# Nanobody edits against an Archaeoglobales UspA domain-containing protein

A tryptophan on a helix is the landmark of this site on a UspA domain-containing protein from Archaeoglobales. The starting nanobody surrounds it with framework and CDR side chains, while CDR3 reaches across to a patch of hydrophobic and charged residues. All structures and changes in binding described here come from computation, not experiment.

Target sequence: MKVLVPLDFSKEAEKALEFAKKHGWSVIVLHVLEESMLEKVYPWFSKPGMDFKKFVEERLREVEKELEKYDAEKRIVKTGKCWKAIIETAEEEGVDMIVMTERGSGAVEMQEFVLGSCAEKVARHAKKPVLIVR

Starting nanobody: QVQLQESGGGLVQAGGSLRLSCAASGTTFNIVAMGWYRQAPGKEREFVAAITKDGDTNYADSVKGRFTISRDNAKNTVYLQMNSLKPEDTAVYYCAVLRKNPRTLNFFQYWGQGTQVTVSS

The predicted pose of the binder on its target:
């Protein structure tokens, strides 16, 4: 069995990864870098030599490095909307199932772009089976 | 739970100067940048200036050369020196901080209550 496990690097999201690994499944991990967050945060770091493209590239490298800490068959980073990127990647990689938690990151704070409803939208729109780990 | 305390706003004549201050307290670890936004009546809140933890600065084009942002890392305090003020600089100025969760890599933005700056002609 080949599964897609979306991660936001929270302890909660790691439960889905541990569940899949316990069952001996082939795991592909995915992190989605939210486009809306990138657009809102960029002005804070804009300077000569740091345009938006370079800012995004630095964020991608940072996420790629963090993903290397996880034991998985394949590690994917995408930008875009959380639920759309998950569904698209599941189809592209030909996974049998999407394995995720109901909530990824902890509490939502001001200007936090963690999508607590991502699992709900994935479950509603995915063509692949979706397993919610508690 | 970052609390922001702004000061230094007021009324000034065109061509004059003001210095805004903002002190951050509470959960101040992992603050990666501090800055200022402003909102004029009937307009959207707009970016003014930011300074990163490393001292890199960024300014909106409309304030370059007139405004200077600085930071006291020991006090978690950011300053905005505003020179050569114009009537179009009239706005509520909001202190803001940007925190980054080092594990999740998410950013959190916190706002102060704002301080009024009024520039008369």
């Amino acid at each position: 069995m080949k599964v897609l496990v979306p991660l936001d690097f929270s302890k909660e999201a790691e439960k889905a990864l541990e569940f899949a690994k316990k069952h001996g499944w082939s795991v592909i991990v995915l992190h989605v870098l939210e486009e809306s967050m990138l657009e809102k945060v960029y002005p804070w770091f804009s300077k000569p030599g740091m345009d938006f493209k370079k800012f995004v590239e630095e964020r991608l490298r940072e996420v790629e490095k963090e993903l290397e800490k996880y034991d998985a068959e394949k590690r994917i980073v995408k930008t875009g909307k959380c639920w759309k990127a998950i569904i698209e990647t599941a189809e592209e990689e030909g996974v049998d199932m999407i394995v995720m938690t109901e909530r990824g990151s902890g509490a939502v704070e001001m200007q936090e772009f963690v999508l607590g409803s991502c699992a709900e939208k994935v479950a509603r729109h995915a063509k692949k089976p979706v397993l919610i780990v508690r | 739970q970052v609390q922001l305390q702004e000061s230094g706003g007021g009324l000034v004549q065109a061509g004059g100067s003001l210095r805004l201050s903002c002190a951050a307290s509470g959960t101040t670890f992992n603050i990666v940048a501090m800055g200022w936004y402003r909102q004029a009546p009937g307009k959207e809140r707009e970016f003014v200036a930011a300074i990163t933890k490393d001292g890199d600065t960024n300014y909106a084009d409309s304030v370059k050369g007139r405004f200077t942002i600085s930071r006291d890392n020991a006090k978690n305090t950011v300053y905005l020196q505003m020179n050569s003020l114009k009537p179009e600089d009239t706005a509520v100025y909001y202190c803001a901080v940007l925190r980054k969760n080092p594990r999740t890599l998410n950013f959190f933005q916190y706002w102060g209550q704002g301080t009024q700056v009024t520039v008369s002609s």

Residues are numbered sequentially along each chain, not by an antibody scheme, and the target's tryptophan is W44. Each variant is made from the template, the best design up to that point.

## 1. A33I/L105I

A33I/L105I is predicted to bind far more weakly than the start. In the template, A33 of CDR1 lies against target W44, and L105 of CDR3 against target F9, E62 and V63. Isoleucine branches near the backbone and may fit poorly at either spot, but the variant has no reliable pose to show which.

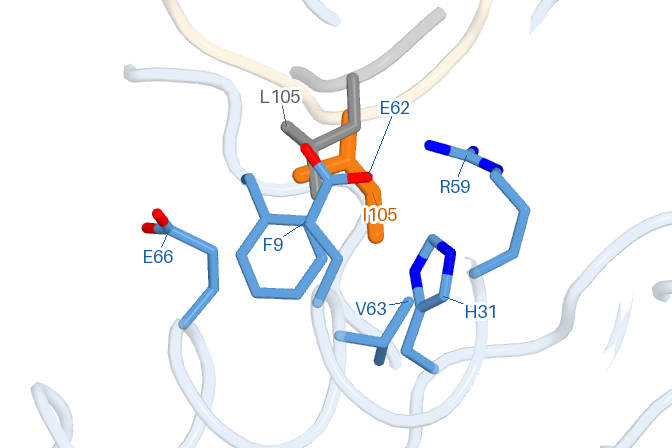
L105I beside target F9, H31, R59, E62, V63 and E66, with the old side chain gray, the new one orange and target residues blue. Dashes in these pictures mark polar contacts in a single prediction; a bond that most other predictions lack is treated as absent in the text.

## 2. R99Y/Q109N

R99Y/Q109N is expected to be a stronger binder and becomes the template. In CDR3, R99 grazes target E109, whereas Y99 has no lasting contact. The shorter amide at binder position 109 leaves target Q111 and brushes W44. Binder L105 also gains target E66, while binder F108 loses target E112. These small shifts do not clearly explain the gain.

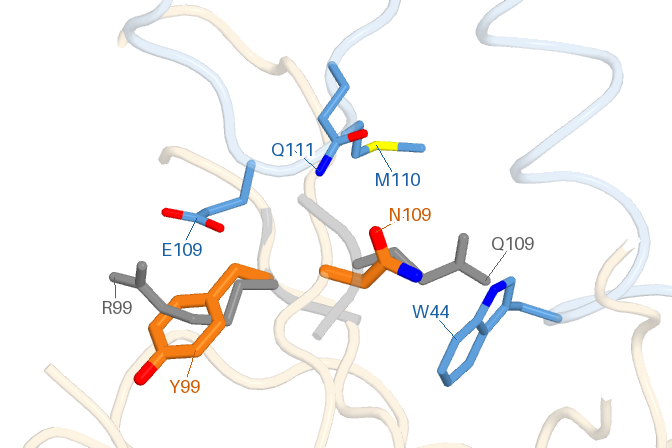
Q109N and R99Y with target W44, E109, M110 and Q111.

## 3. L98W/L105W

For L98W/L105W, the predicted effect is strongly negative. Binder L98 rests on target W44 and F45, and binder L105 sits among target F9, E62, V63 and E66. The variant cannot be placed with confidence; an indole is plausibly too bulky for one or both CDR3 positions.

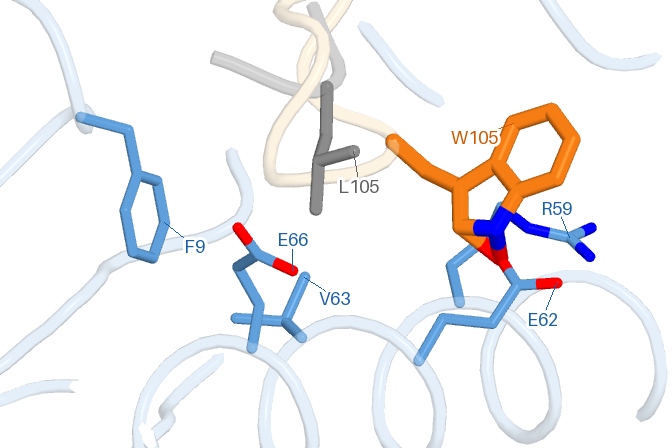
L105W with target F9, R59, E62, V63 and E66.

## 4. F108Y

F108Y is predicted to leave binding about the same and is not kept. In this template, F108 of CDR3 has no consistent partner. Tyrosine hydrogen-bonds to target E109 and lies against E109 and Q111, but the new bond may only repay the cost of displacing water.

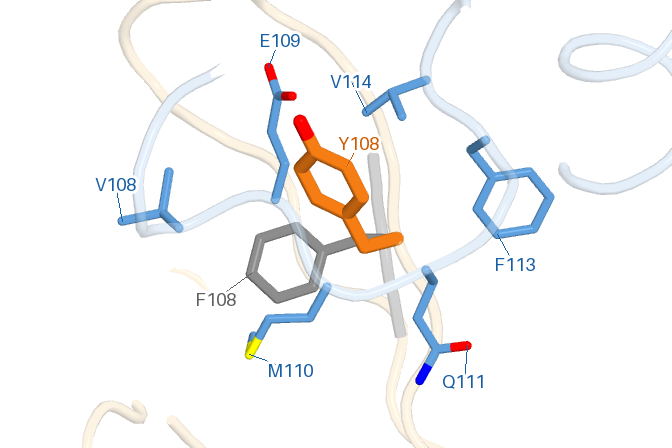
F108Y with target V108, E109, M110, Q111, F113 and V114.

## 5. L105Y

L105Y is predicted to weaken binding greatly. Leucine's fit against target F9, E62, V63 and E66 gives way to an uncertain pose. This lone edit shows that binder position 105 is sensitive in itself, probably because a long, rigid phenol cannot occupy leucine's space.

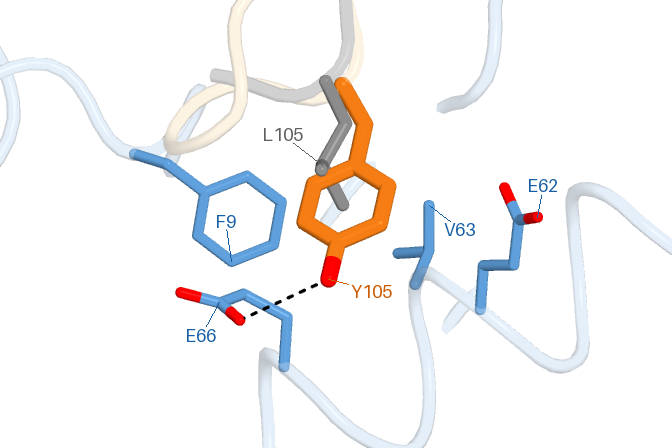
L105Y with target F9, E62, V63 and E66.

## 6. V32R/F108V

V32R/F108V is expected to be a much weaker binder. V32 of CDR1 only skims target F45, and binder F108 holds no stable contact, so the old contacts explain little. No dependable pose emerges. A large charged residue near the target's aromatic rings could be responsible, as could the loss of a ring from CDR3.

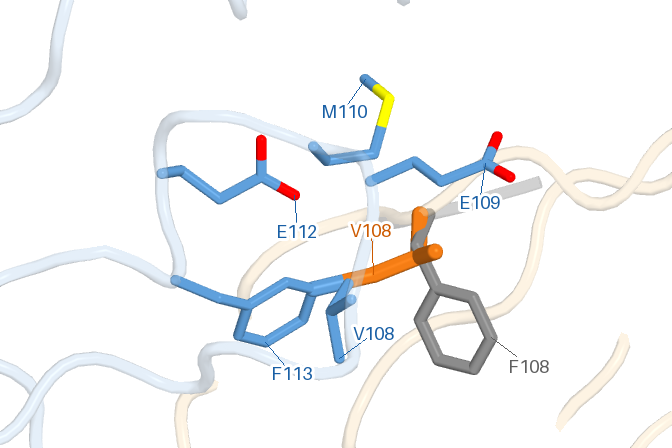
F108V with target V108, E109, M110, E112 and F113.

## 7. G35N/N58Y

With G35N/N58Y, the nanobody is predicted to bind far more weakly. G35 of CDR1 lightly touches target W44, while N58 of CDR2 hydrogen-bonds to the backbone of target P43 and leans on S46. The variant's placement is unresolved. Asparagine may crowd the tryptophan, or tyrosine may break the backbone bond.

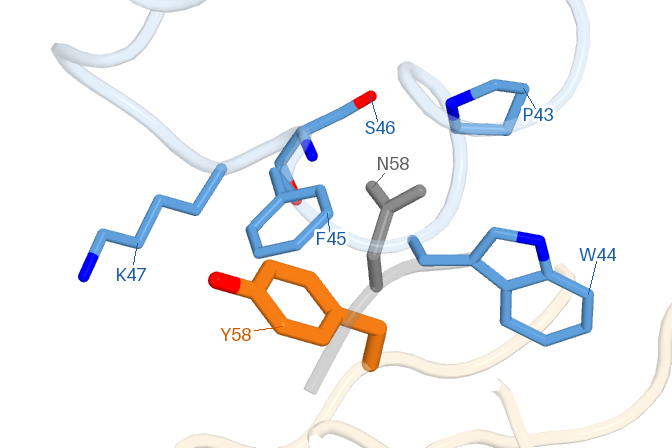
N58Y with target P43, W44, F45, S46 and K47.

## 8. M34R/Y110I

The predicted effect of M34R/Y110I is positive, and both edits enter the template. CDR1 position 34 just reaches target W44 as either methionine or arginine, and CDR3 position 110 has no persistent contact before or after. The contacts do not account for the improvement.

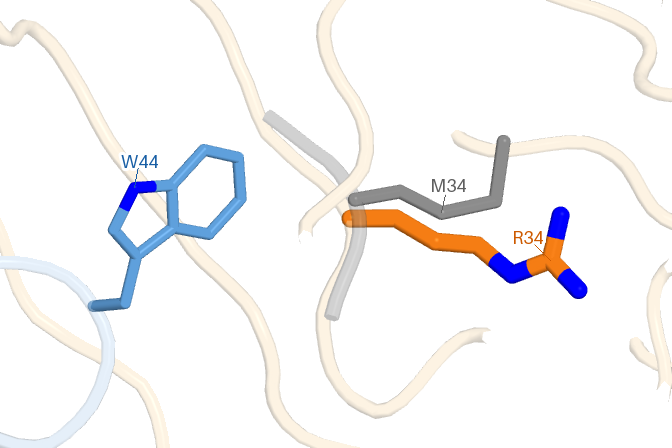
M34R with target W44.

## 9. T52F

T52F is predicted to strengthen binding and is carried forward. Threonine at this CDR2 position meets only target F45, whereas phenylalanine lies against both W44 and F45. A larger nonpolar face likely suits this aromatic pair.

Nearby, binder F47 gains contact with target W44, and binder N58 hydrogen-bonds to that residue's backbone. Binder F107 picks up target M37, while binder D56 and N58 stop leaning on target K47 and S46, respectively.

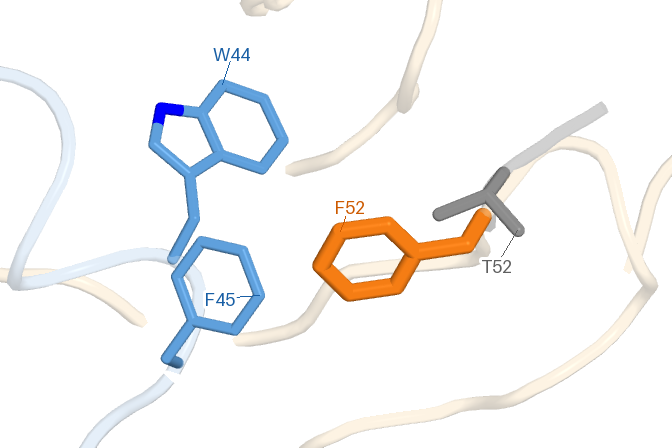
T52F with target W44 and F45.

## 10. Y99I

For Y99I, the predicted effect is roughly neutral, so the template keeps tyrosine. Binder Y99 by now rests against target M110, a contact that isoleucine does not maintain. That contact appears to contribute little.

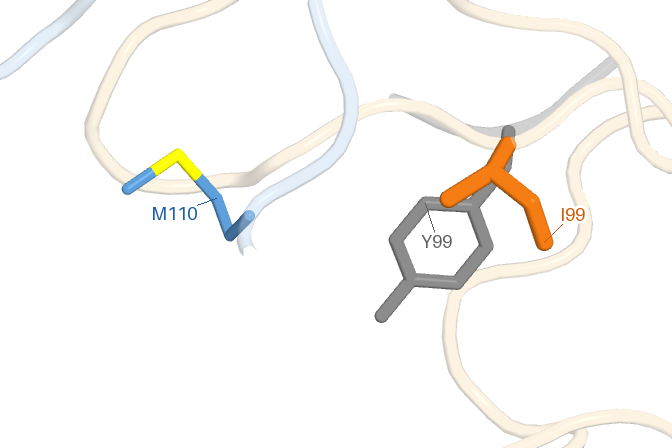
Y99I with target M110.

## 11. G35I/P102A

G35I/P102A is predicted to weaken binding sharply. Binder G35 borders target W44, P102 of CDR3 has no regular partner, and the variant yields no trustworthy pose. As in variant 7, a side chain at position 35 may take room the tryptophan needs, although losing proline could also loosen CDR3.

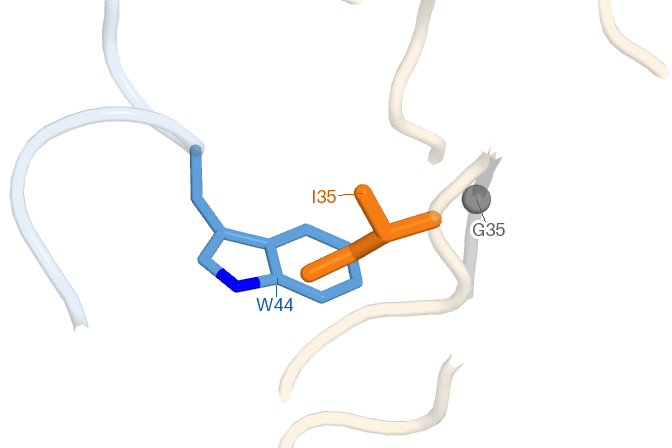
G35I with target W44, the variant laid onto the template's pose.

## 12. A96V/L105Q

A96V/L105Q is expected to be a far weaker binder. CDR3 position 96 still contacts target W44 as valine. Binder Q105 keeps target E66 and makes a backbone hydrogen bond to target R59, but loses leucine's contacts with F9 and E62. Binder F107 also leaves target M37. A polar amide is probably a poor partner for the F9 ring, though crowding by valine cannot be excluded.

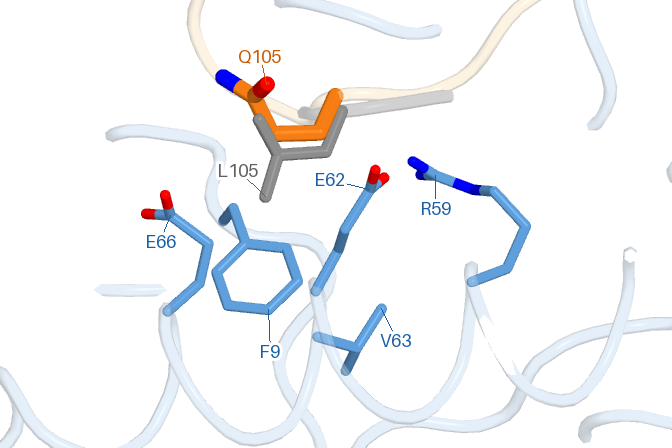
L105Q with target F9, R59, E62, V63 and E66.

## 13. V97A/R103F

The V97A/R103F variant is predicted to bind more weakly. CDR3 position 97 stays in marginal contact with target W44. Binder R103 forms a salt bridge with target E14, hydrogen-bonds to the F9 backbone and lies along K11, whereas phenylalanine merely grazes D8 and F9. Losing these polar links is the likelier cause, despite a new contact between binder N106 and target M37.

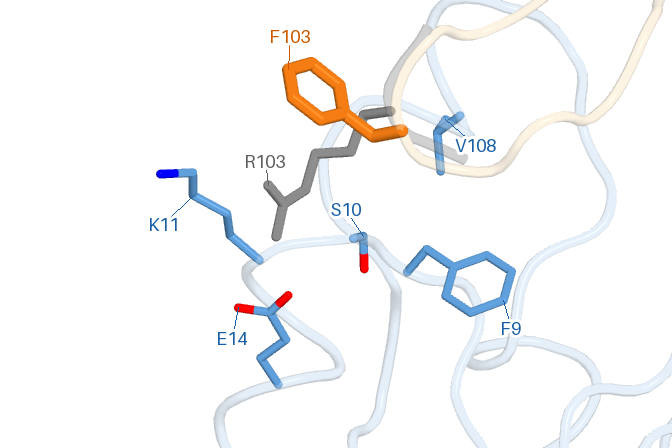
R103F with target F9, S10, K11, E14 and V108.

## 14. V97I/F108P

The predicted effect of V97I/F108P is large and negative. Binder position 97 loses its slight touch on target W44. In this template binder F108 covers target M110 and F113, while proline only brushes M110 and Q111. Binder R103 also slips off target K11. Proline removes an aromatic surface and may distort CDR3, but its effect cannot be separated from that of V97I.

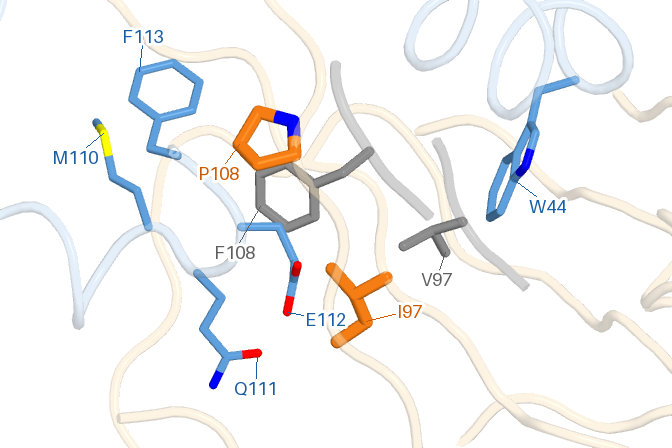
F108P and V97I with target W44, M110, Q111, E112 and F113.

## 15. L105F/N106P

L105F/N106P is predicted to bind much more weakly. Binder F105 retains target F9, E62 and E66 and adds R59 and V63, and binder P106 presses on target M37, which asparagine hardly reaches. However, the pose moves: binder T57 gains a backbone hydrogen bond to target K47, and binder R103 loses its hold on target K11 and the F9 backbone. The larger ring or stiffer loop may gain local contact at the expense of overall fit.

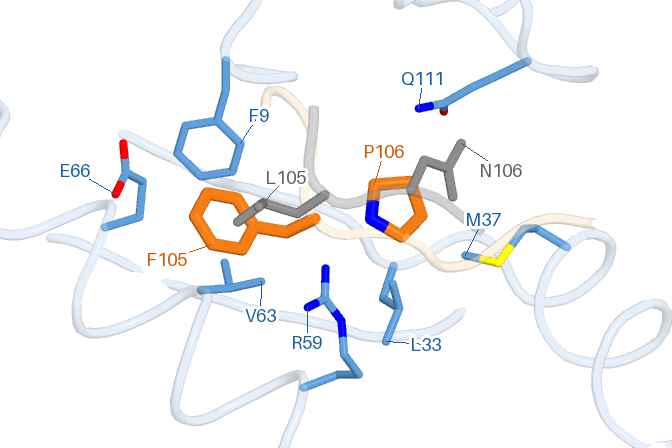
L105F and N106P with target F9, L33, M37, R59, V63, E66 and Q111.

## 16. A50V/L105T

With A50V/L105T, the design is expected to be a much weaker binder. A50 of CDR2 sits against target W44, and binder L105 against target F9, E62 and E66. The variant has no convincing pose. Valine may crowd the tryptophan, or threonine may be too short and polar to replace leucine.

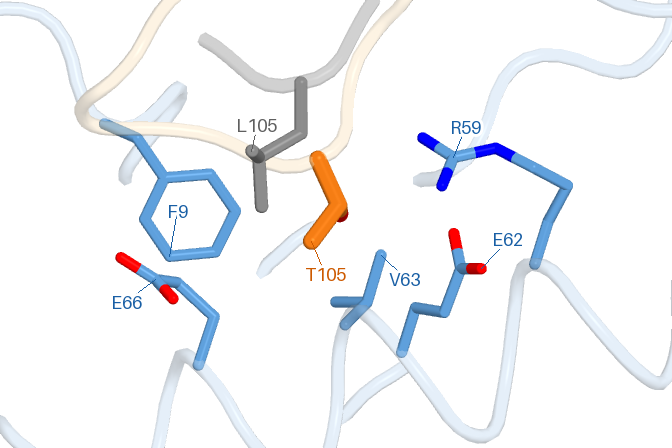
L105T with target F9, R59, E62, V63 and E66.

## The resulting design

The best design is variant 9, which carries M34R/T52F/R99Y/Q109N/Y110I. It is predicted to bind far more tightly than the start, and its interface is modelled with confidence.

Final nanobody: QVQLQESGGGLVQAGGSLRLSCAASGTTFNIVARGWYRQAPGKEREFVAAIFKDGDTNYADSVKGRFTISRDNAKNTVYLQMNSLKPEDTAVYYCAVLYKNPRTLNFFNIWGQGTQVTVSS

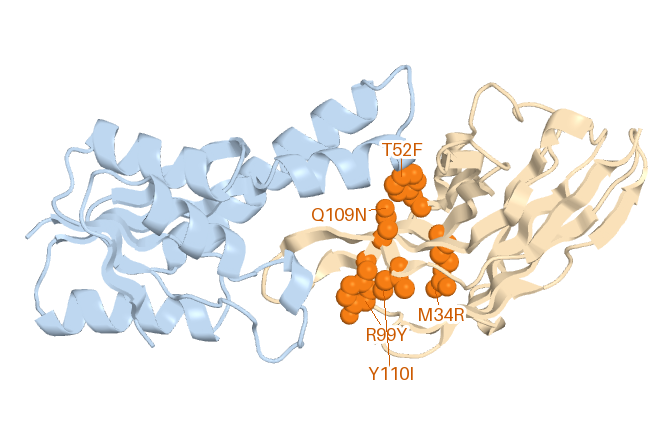
The whole final complex, with the target pale blue, the binder pale orange and side chains that differ from the start as orange spheres.

## What this target wants from a binder

The predictions favor a close enclosure of target W44. Binder Y37, F47, F52 and L98 supply aromatic and aliphatic walls, Y37 and N109 hydrogen-bond to the tryptophan, and N58 bonds to its backbone. F52, which also meets target F45, is the only gain traced to a single edit. Small residues seem best at binder positions 33, 35, 50 and 96: every enlargement comes with a large predicted loss, though always alongside another edit.

In CDR3, the predictions favor leucine at 105 against target F9 and arginine at 103 paired with target E14. The modelled interface also rests on binder F107 against target M37, F55 and R59, and on a salt bridge from binder K100 to target E62. An aromatic ring suits binder position 108, near target M110 and F113, while binder position 99 accepts tyrosine or isoleucine.

The clearest edit to avoid is L105Y. Paired edits also argue against the other replacements tried for binder L105, tyrosine at 58, arginine at 32, and valine or proline at 108.